Designing a minibinder for a cyanobacterial HTH domain-containing protein

The starting design is a 94-residue minibinder with no reliably predicted position on its target, an HTH domain-containing protein from Cyanophyceae (possibly just one domain of it). All structures and binding outcomes here are computed, with no affinity measurements behind them.

Target sequence: MSRHLERLLQLDTLIRSNQRYTAGGLALAVERSDRTVRSDLAFLRDRLNAPLLYSKTKGYHYTDPDWRLPSITLTLFNHSGQRKIITLA

Starting binder: QEEEEEIVEELLEILEEQQEAIFEFLDRFPRRGRDSHASIERVIARLRQKFRDRIKQFLARRGLDDYGFELHFTIPFADEEEEEEEAEEEEEQQ

Each design makes replacements in the working design, the best binder so far, and is compared with it.

The first design combines Q18M in the binder's first helix with P76R in a loop. Without a settled pose, neither Gln18 nor Pro76 has known partners. Is the pair deleterious to binding?

Result: No, it is predicted to be advantageous, and this becomes the working design. Met18 rests against target Ile72, while Arg76 grazes target Arg47, Leu48 and Asn49. Added hydrophobic contact may help settle the pose, but neither replacement is tested alone.

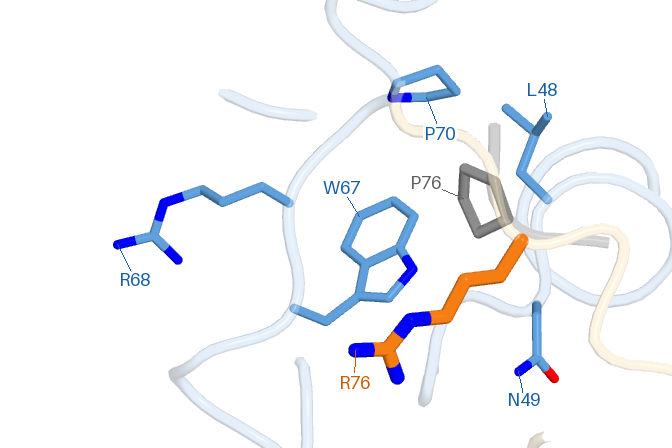
P76R near target Leu48, Asn49 and Trp67, with the old side chain gray, the new one orange and target residues blue. Here and below, any dashes link polar atoms that lie close in one sampled model; the discussion ignores those that don't recur across predictions.

Binder Glu20 lies against target Met1 and hydrogen-bonds to the backbone of Met1 and Ser2; Glu24, in the same helix, has no lasting partner. What happens to binding with E20P and E24K?

Result: Predicted binding deteriorates sharply, and the pose becomes uncertain. Proline cannot make those bonds and probably distorts the helix, though the charge reversal may contribute.

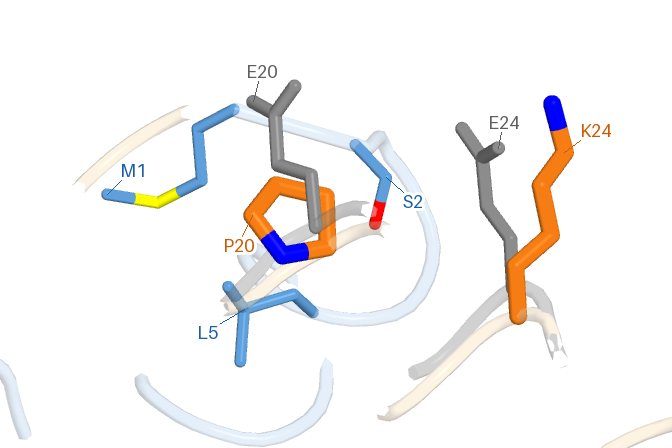
E20P and E24K, with target Met1, Ser2 and Leu5.

Binder Arg76 only skims target Arg47, Leu48 and Asn49. Does the R76L variant gain or lose affinity?

Result: Neither; predicted affinity is about unchanged, and Arg76 stays. Leucine brushes target Asn49 and Trp67, so this peripheral site seems not to need a positive charge.

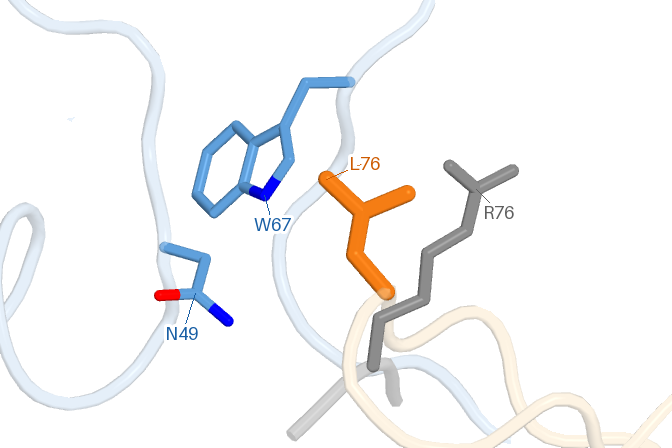
R76L beside target Asn49 and Trp67.

In the binder, helical Glu4 forms a salt bridge with target Lys84, and loop residue Glu90 has no regular contact. Do E4W and E90D improve, impair or maintain binding?

Result: They likely maintain it, and are not kept. Trp4 lies against target Leu76 and Lys84, perhaps offsetting the lost salt bridge, while Asp90 remains unengaged.

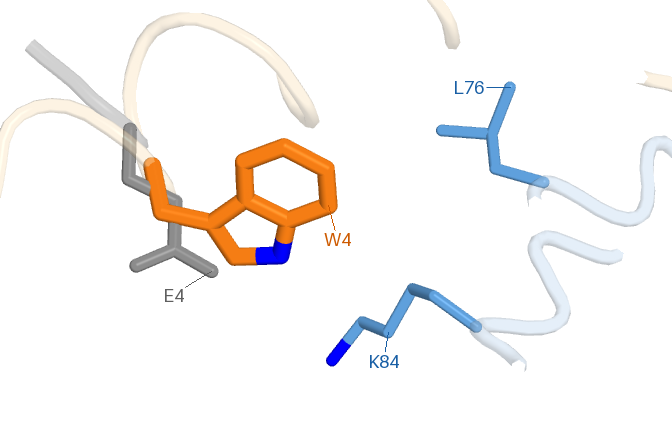
E4W with target Leu76 and Lys84.

Binder Leu26, in the helix, touches target Phe43 and hydrogen-bonds through its backbone to target Arg47; Glu90 is free. Is L26F with E90P deleterious?

Result: No, it is predicted to be neutral, and the working design stands. Phe26 keeps the backbone bond and trades Phe43 for contact with target Arg47 and Leu48, apparently an even exchange. Pro90 finds no partner.

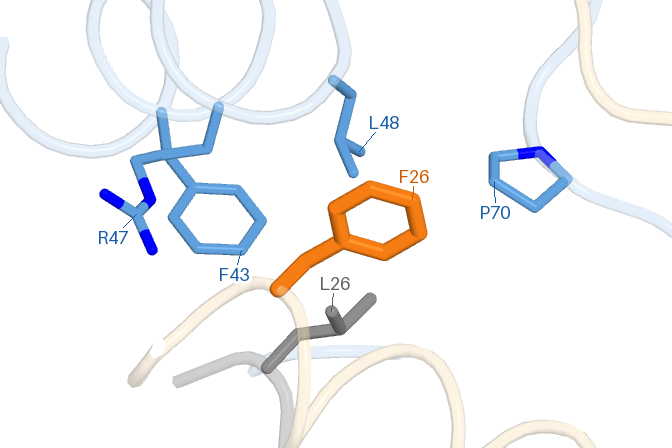
L26F among target Phe43, Arg47 and Leu48.

From the helix, binder Phe23 nestles among target Leu5, Leu8, Phe43, Leu48 and Pro70. What happens to binding with F23Y?

Result: Binding probably improves, and Tyr23 joins the working design. The ring keeps the first four contacts and gains a hydrogen bond to the target's Pro70 backbone. Tyrosine seems suited to a hydrophobic pocket with a backbone carbonyl at its edge.

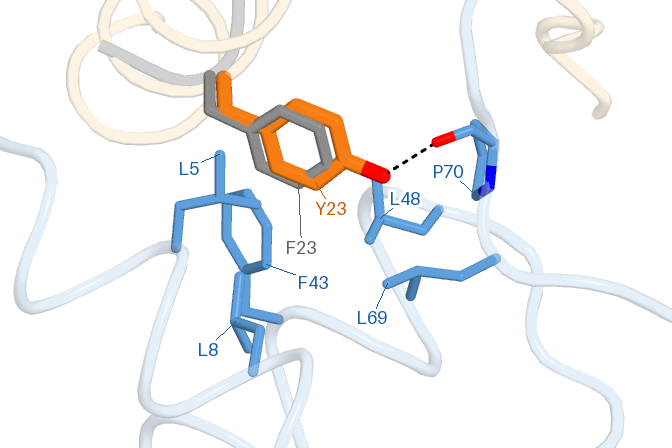
F23Y among target Leu5, Leu8, Phe43, Leu48 and Pro70.

Binder Glu5, early in the helix, makes no persistent contact with the target. Does the E5R variant gain or lose affinity?

Result: It gains predicted affinity and is carried forward. Arg5 has no partner either, so contacts do not explain the gain. Reduced charge repulsion within this acidic helix is one possibility.

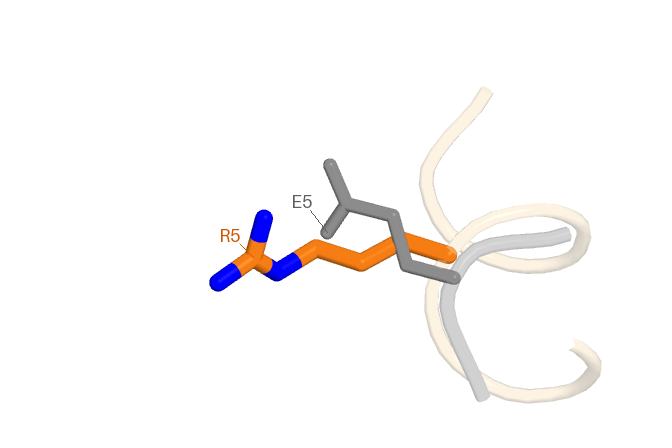
E5R, with no target residue close enough to draw.

Binder Tyr23 occupies its pocket and bonds to target Pro70, while Phe69, on the binder's strand, covers target Leu74 and Leu76. Do Y23F and F69V improve, impair or maintain binding?

Result: They likely impair it and are dropped. Phe23 loses the hydrogen bond and target Phe43, Val69 only grazes target Leu74 through Phe77, and binder Thr74 loses its bonds to target Ser71. The earlier comparison implicates Y23F, but valine's smaller surface may also cost something.

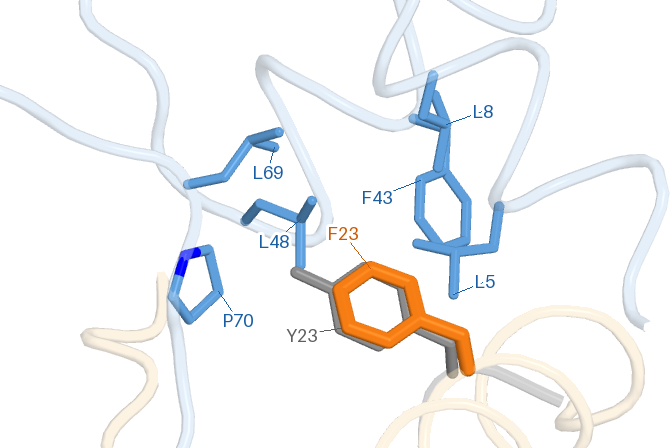
Y23F with target Leu5, Leu8, Phe43, Leu48 and Pro70.

Binder Gln19, in the helix, touches target Leu5, Ile72 and Leu88 and hydrogen-bonds to target Ser71. Binder Gly68, on the strand, pairs backbones with target Phe77. Is Q19L with G68A deleterious?

Result: Yes, it is predicted to be, and neither is kept. Ala68 retains the pairing and touches Phe77. Leu19 adds target Ala89 but loses the Ser71 bond, and binder Tyr23 loses its hydrogen bond too. These polar losses may outweigh the extra packing.

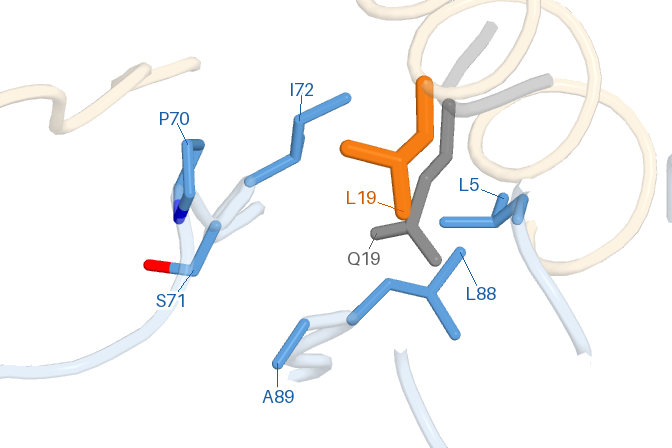
Q19L near target Leu5, Ser71, Ile72, Leu88 and Ala89.

What happens to binding with Q19L alone, replacing the same Ser71-bonded glutamine?

Result: Binding probably deteriorates, so Gln19 stays. Leucine keeps the three hydrophobic contacts, but both the Ser71 bond and binder Tyr23's bond disappear again. This replacement suffices for a loss, suggesting that the site needs a polar tip.

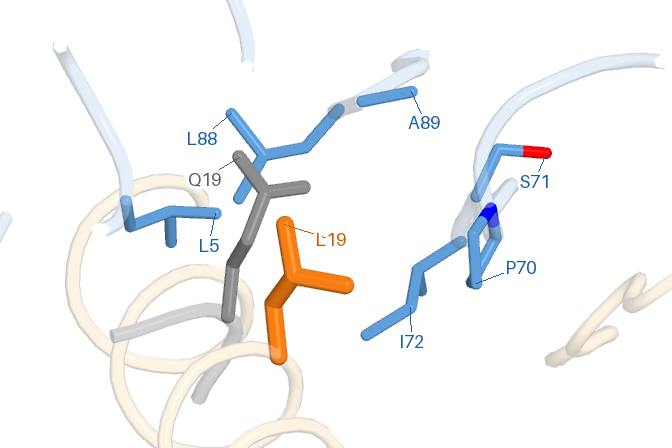
Q19L alone, with target Leu5, Ser71, Ile72 and Leu88.

Binder Gln19 again starts between target Leu5, Ser71, Ile72 and Leu88. Does the Q19Y variant gain or lose affinity?

Result: It loses predicted affinity and is set aside. Tyr19 adds target Pro70 and Ala89 and bonds to the Pro70 backbone instead of Ser71, while binder Glu20 loses target Met1. The bulky ring may shift the helix, and a different hydrogen bond apparently does not compensate.

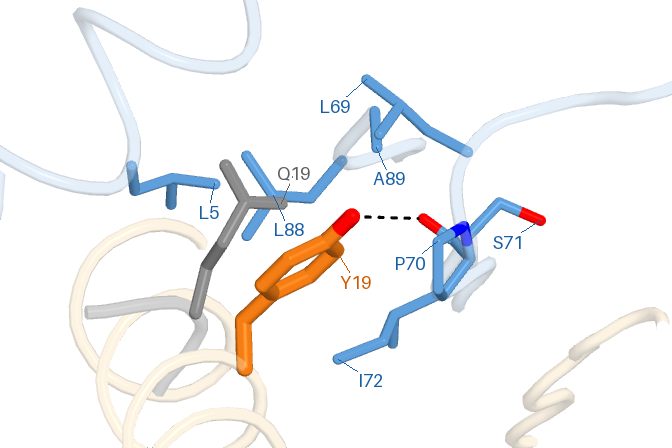
Q19Y with target Leu5, Pro70, Ser71, Ile72 and Leu88.

On the strand, binder Phe69 lies across target Leu74 and Leu76. Does F69W improve, impair or maintain binding?

Result: It likely impairs binding severely and is discarded. Trp69 touches the same leucines, and binder Arg31 even gains a salt bridge to target Asp46. The contacts leave the loss unexplained; the larger ring may simply fit poorly.

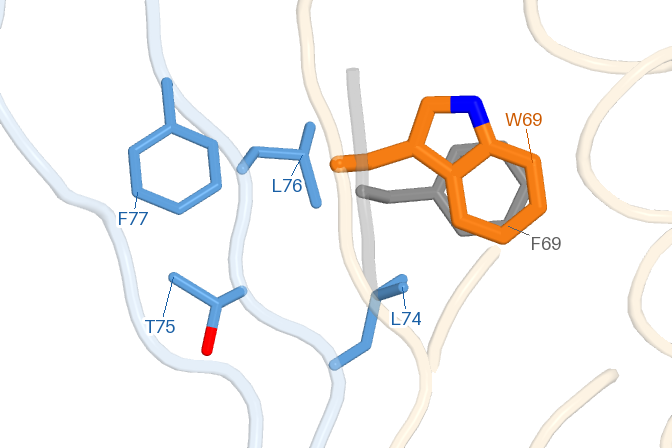
F69W beside target Leu74 and Leu76.

Binder loop residue Arg31 rests against target Arg47, bringing two positive charges together. Is R31H deleterious?

Result: Yes, strongly so in the prediction, and Arg31 stays. His31 touches target Asp46 instead, while binder Leu26 loses target Phe43 and its bond to Arg47, and binder Glu20 loses its bond to target Met1. The altered seating probably costs more than removing the repulsion saves.

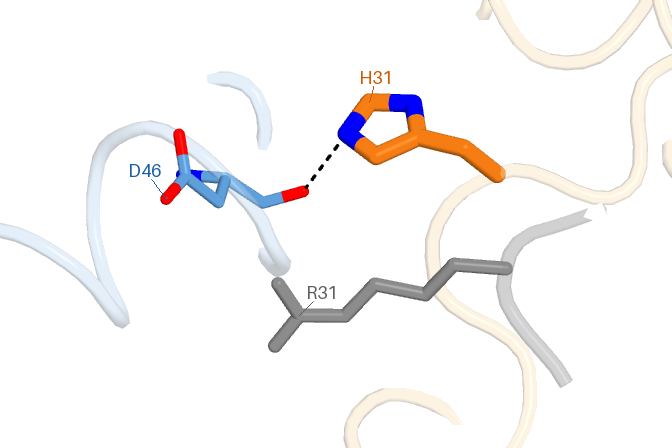
R31H near target Asp46, with the old binder laid onto the new pose.

In the binder, helical Ile22 brushes target Ile72, and strand residue Phe73 touches target Pro70, Ser71 and Ile72. What happens to binding with I22V and F73W?

Result: Binding probably deteriorates, and both are dropped. Trp73 keeps the same partners, but binder Val22, Leu15 and Gln19 all lose Ile72. Looser helix packing there is a plausible cause, attributable to either replacement.

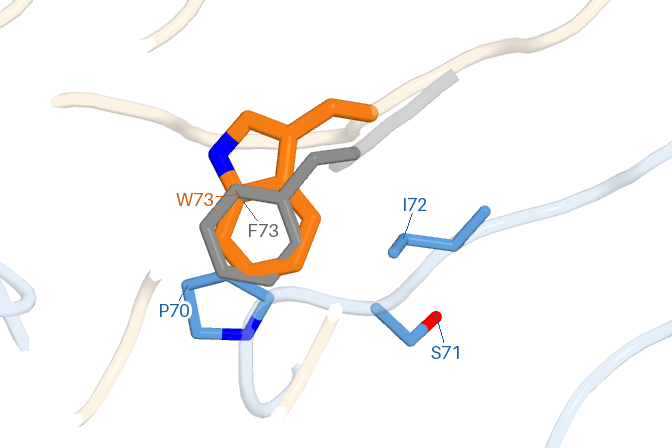
F73W with target Pro70, Ser71 and Ile72.

Binder Leu12, in the helix, leans on target Ile86. Does the L12K variant gain or lose affinity?

Result: Neither; predicted affinity holds about level, and Leu12 remains. Lys12 still touches Ile86, presumably with the hydrocarbon part of its side chain.

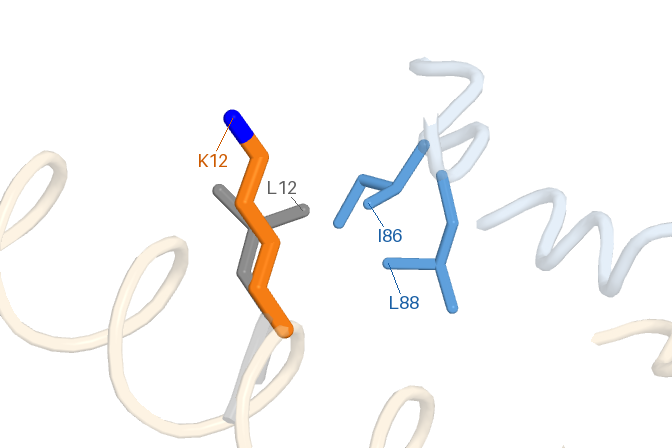
L12K near target Ile86 and Leu88.

Binder Gln19 bonds to target Ser71 amid hydrophobic neighbours, and binder Leu26 contacts target Phe43 and Arg47. Do Q19K and L26I improve, impair or maintain binding?

Result: They likely impair it and are not adopted. Ile26 keeps its contacts and adds target Leu48. Lys19 bonds to the target's Ala89 backbone but loses Ser71, Leu5 and Leu88. The other replacements at 19 make lysine the likelier cause, though it is not isolated.

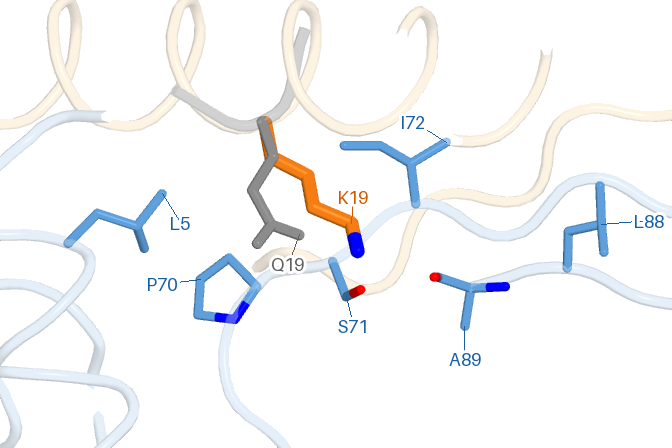
Q19K with target Leu5, Ser71, Ile72, Leu88 and Ala89.

Binder Glu4 now only grazes target Lys84, while binder Glu70, on the strand, pairs backbones with target Thr75 and touches target Phe77. Is E4L with E70R deleterious?

Result: Yes, predicted binding weakens, so both are dropped. Leu4 has no stable contact, and Arg70 keeps the pairing but loses Phe77. Either lost contact, or the removal of two negative charges, could be responsible.

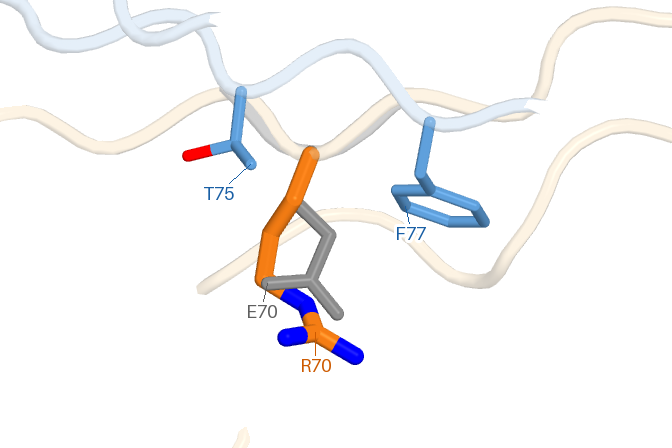
E70R beside target Thr75 and Phe77.

Binder Glu70 contacts target Thr75 and Phe77, and binder loop residue Ala78 just reaches target Asn49. What happens to binding with E70D and A78P?

Result: Binding probably improves, and both enter the working design. Asp70 preserves the charge and contacts, while Pro78 sits more firmly against Asn49. Proline may also stiffen the loop, but the credit cannot be divided.

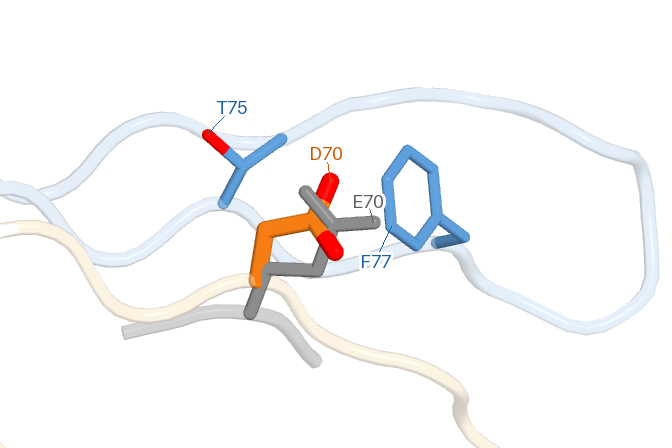
E70D with target Thr75 and Phe77.

Binder loop residue Pro30 skims target Arg47, and binder Phe69 covers target Leu74 and Leu76. Does the variant with P30E and F69W gain or lose affinity?

Result: It loses a great deal of predicted affinity and is discarded. Both new residues keep their partners, but binder Asp70 loses target Phe77 and binder Thr74 loses its bonds to target Ser71. F69W alone was similarly costly, so it probably accounts for this loss.

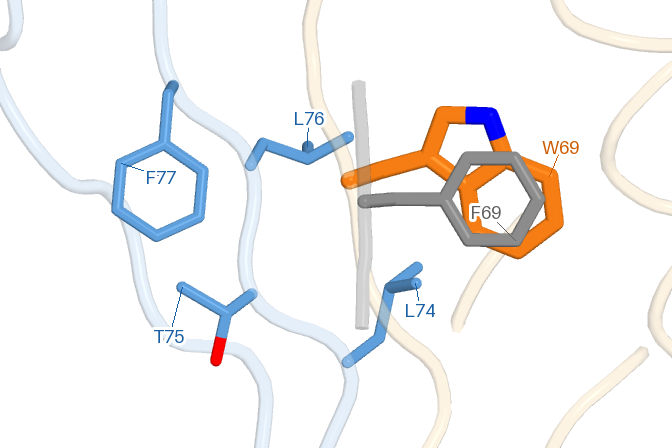
F69W with target Leu74, Thr75, Leu76 and Phe77.

The best design overall carries E5R, Q18M, F23Y, E70D, P76R and A78P. It is predicted to bind far better than the start, with a well-defined interface.

Final binder: QEEEREIVEELLEILEEMQEAIYEFLDRFPRRGRDSHASIERVIARLRQKFRDRIKQFLARRGLDDYGFDLHFTIRFPDEEEEEEEAEEEEEQQ

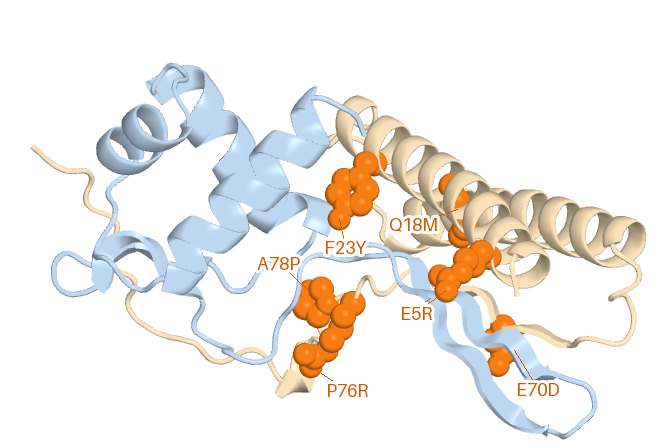
The final complex, with the target pale blue, the binder pale orange and side chains that differ from the start as orange spheres.

The predictions favor a binder that grips this target with a helix and a strand. On the helix, hydrophobic Leu11, Leu15 and Met18 together cover target Ile72, Leu74, Ile86 and Leu88. Position 19 favors glutamine, bonded to target Ser71, and position 23 favors tyrosine, filling the hydrophobic pocket and bonding to the target's Pro70 backbone. Glu20 and Leu26 add holds on target Met1 and Arg47, and positions 12 and 26 allow some variation.

Binder residues 68, 70, 72 and 74 pair backbones with target Phe77, Thr75, Thr73 and Ser71, with phenylalanines at 69 and 73 supplying hydrophobic cover. The models also favor arginine at 5 and 31, and Asp70 together with Pro78. They argue against tryptophan at 69, histidine at 31, giving up Gln19 for more hydrophobic contact, and probably proline within the helix at 20.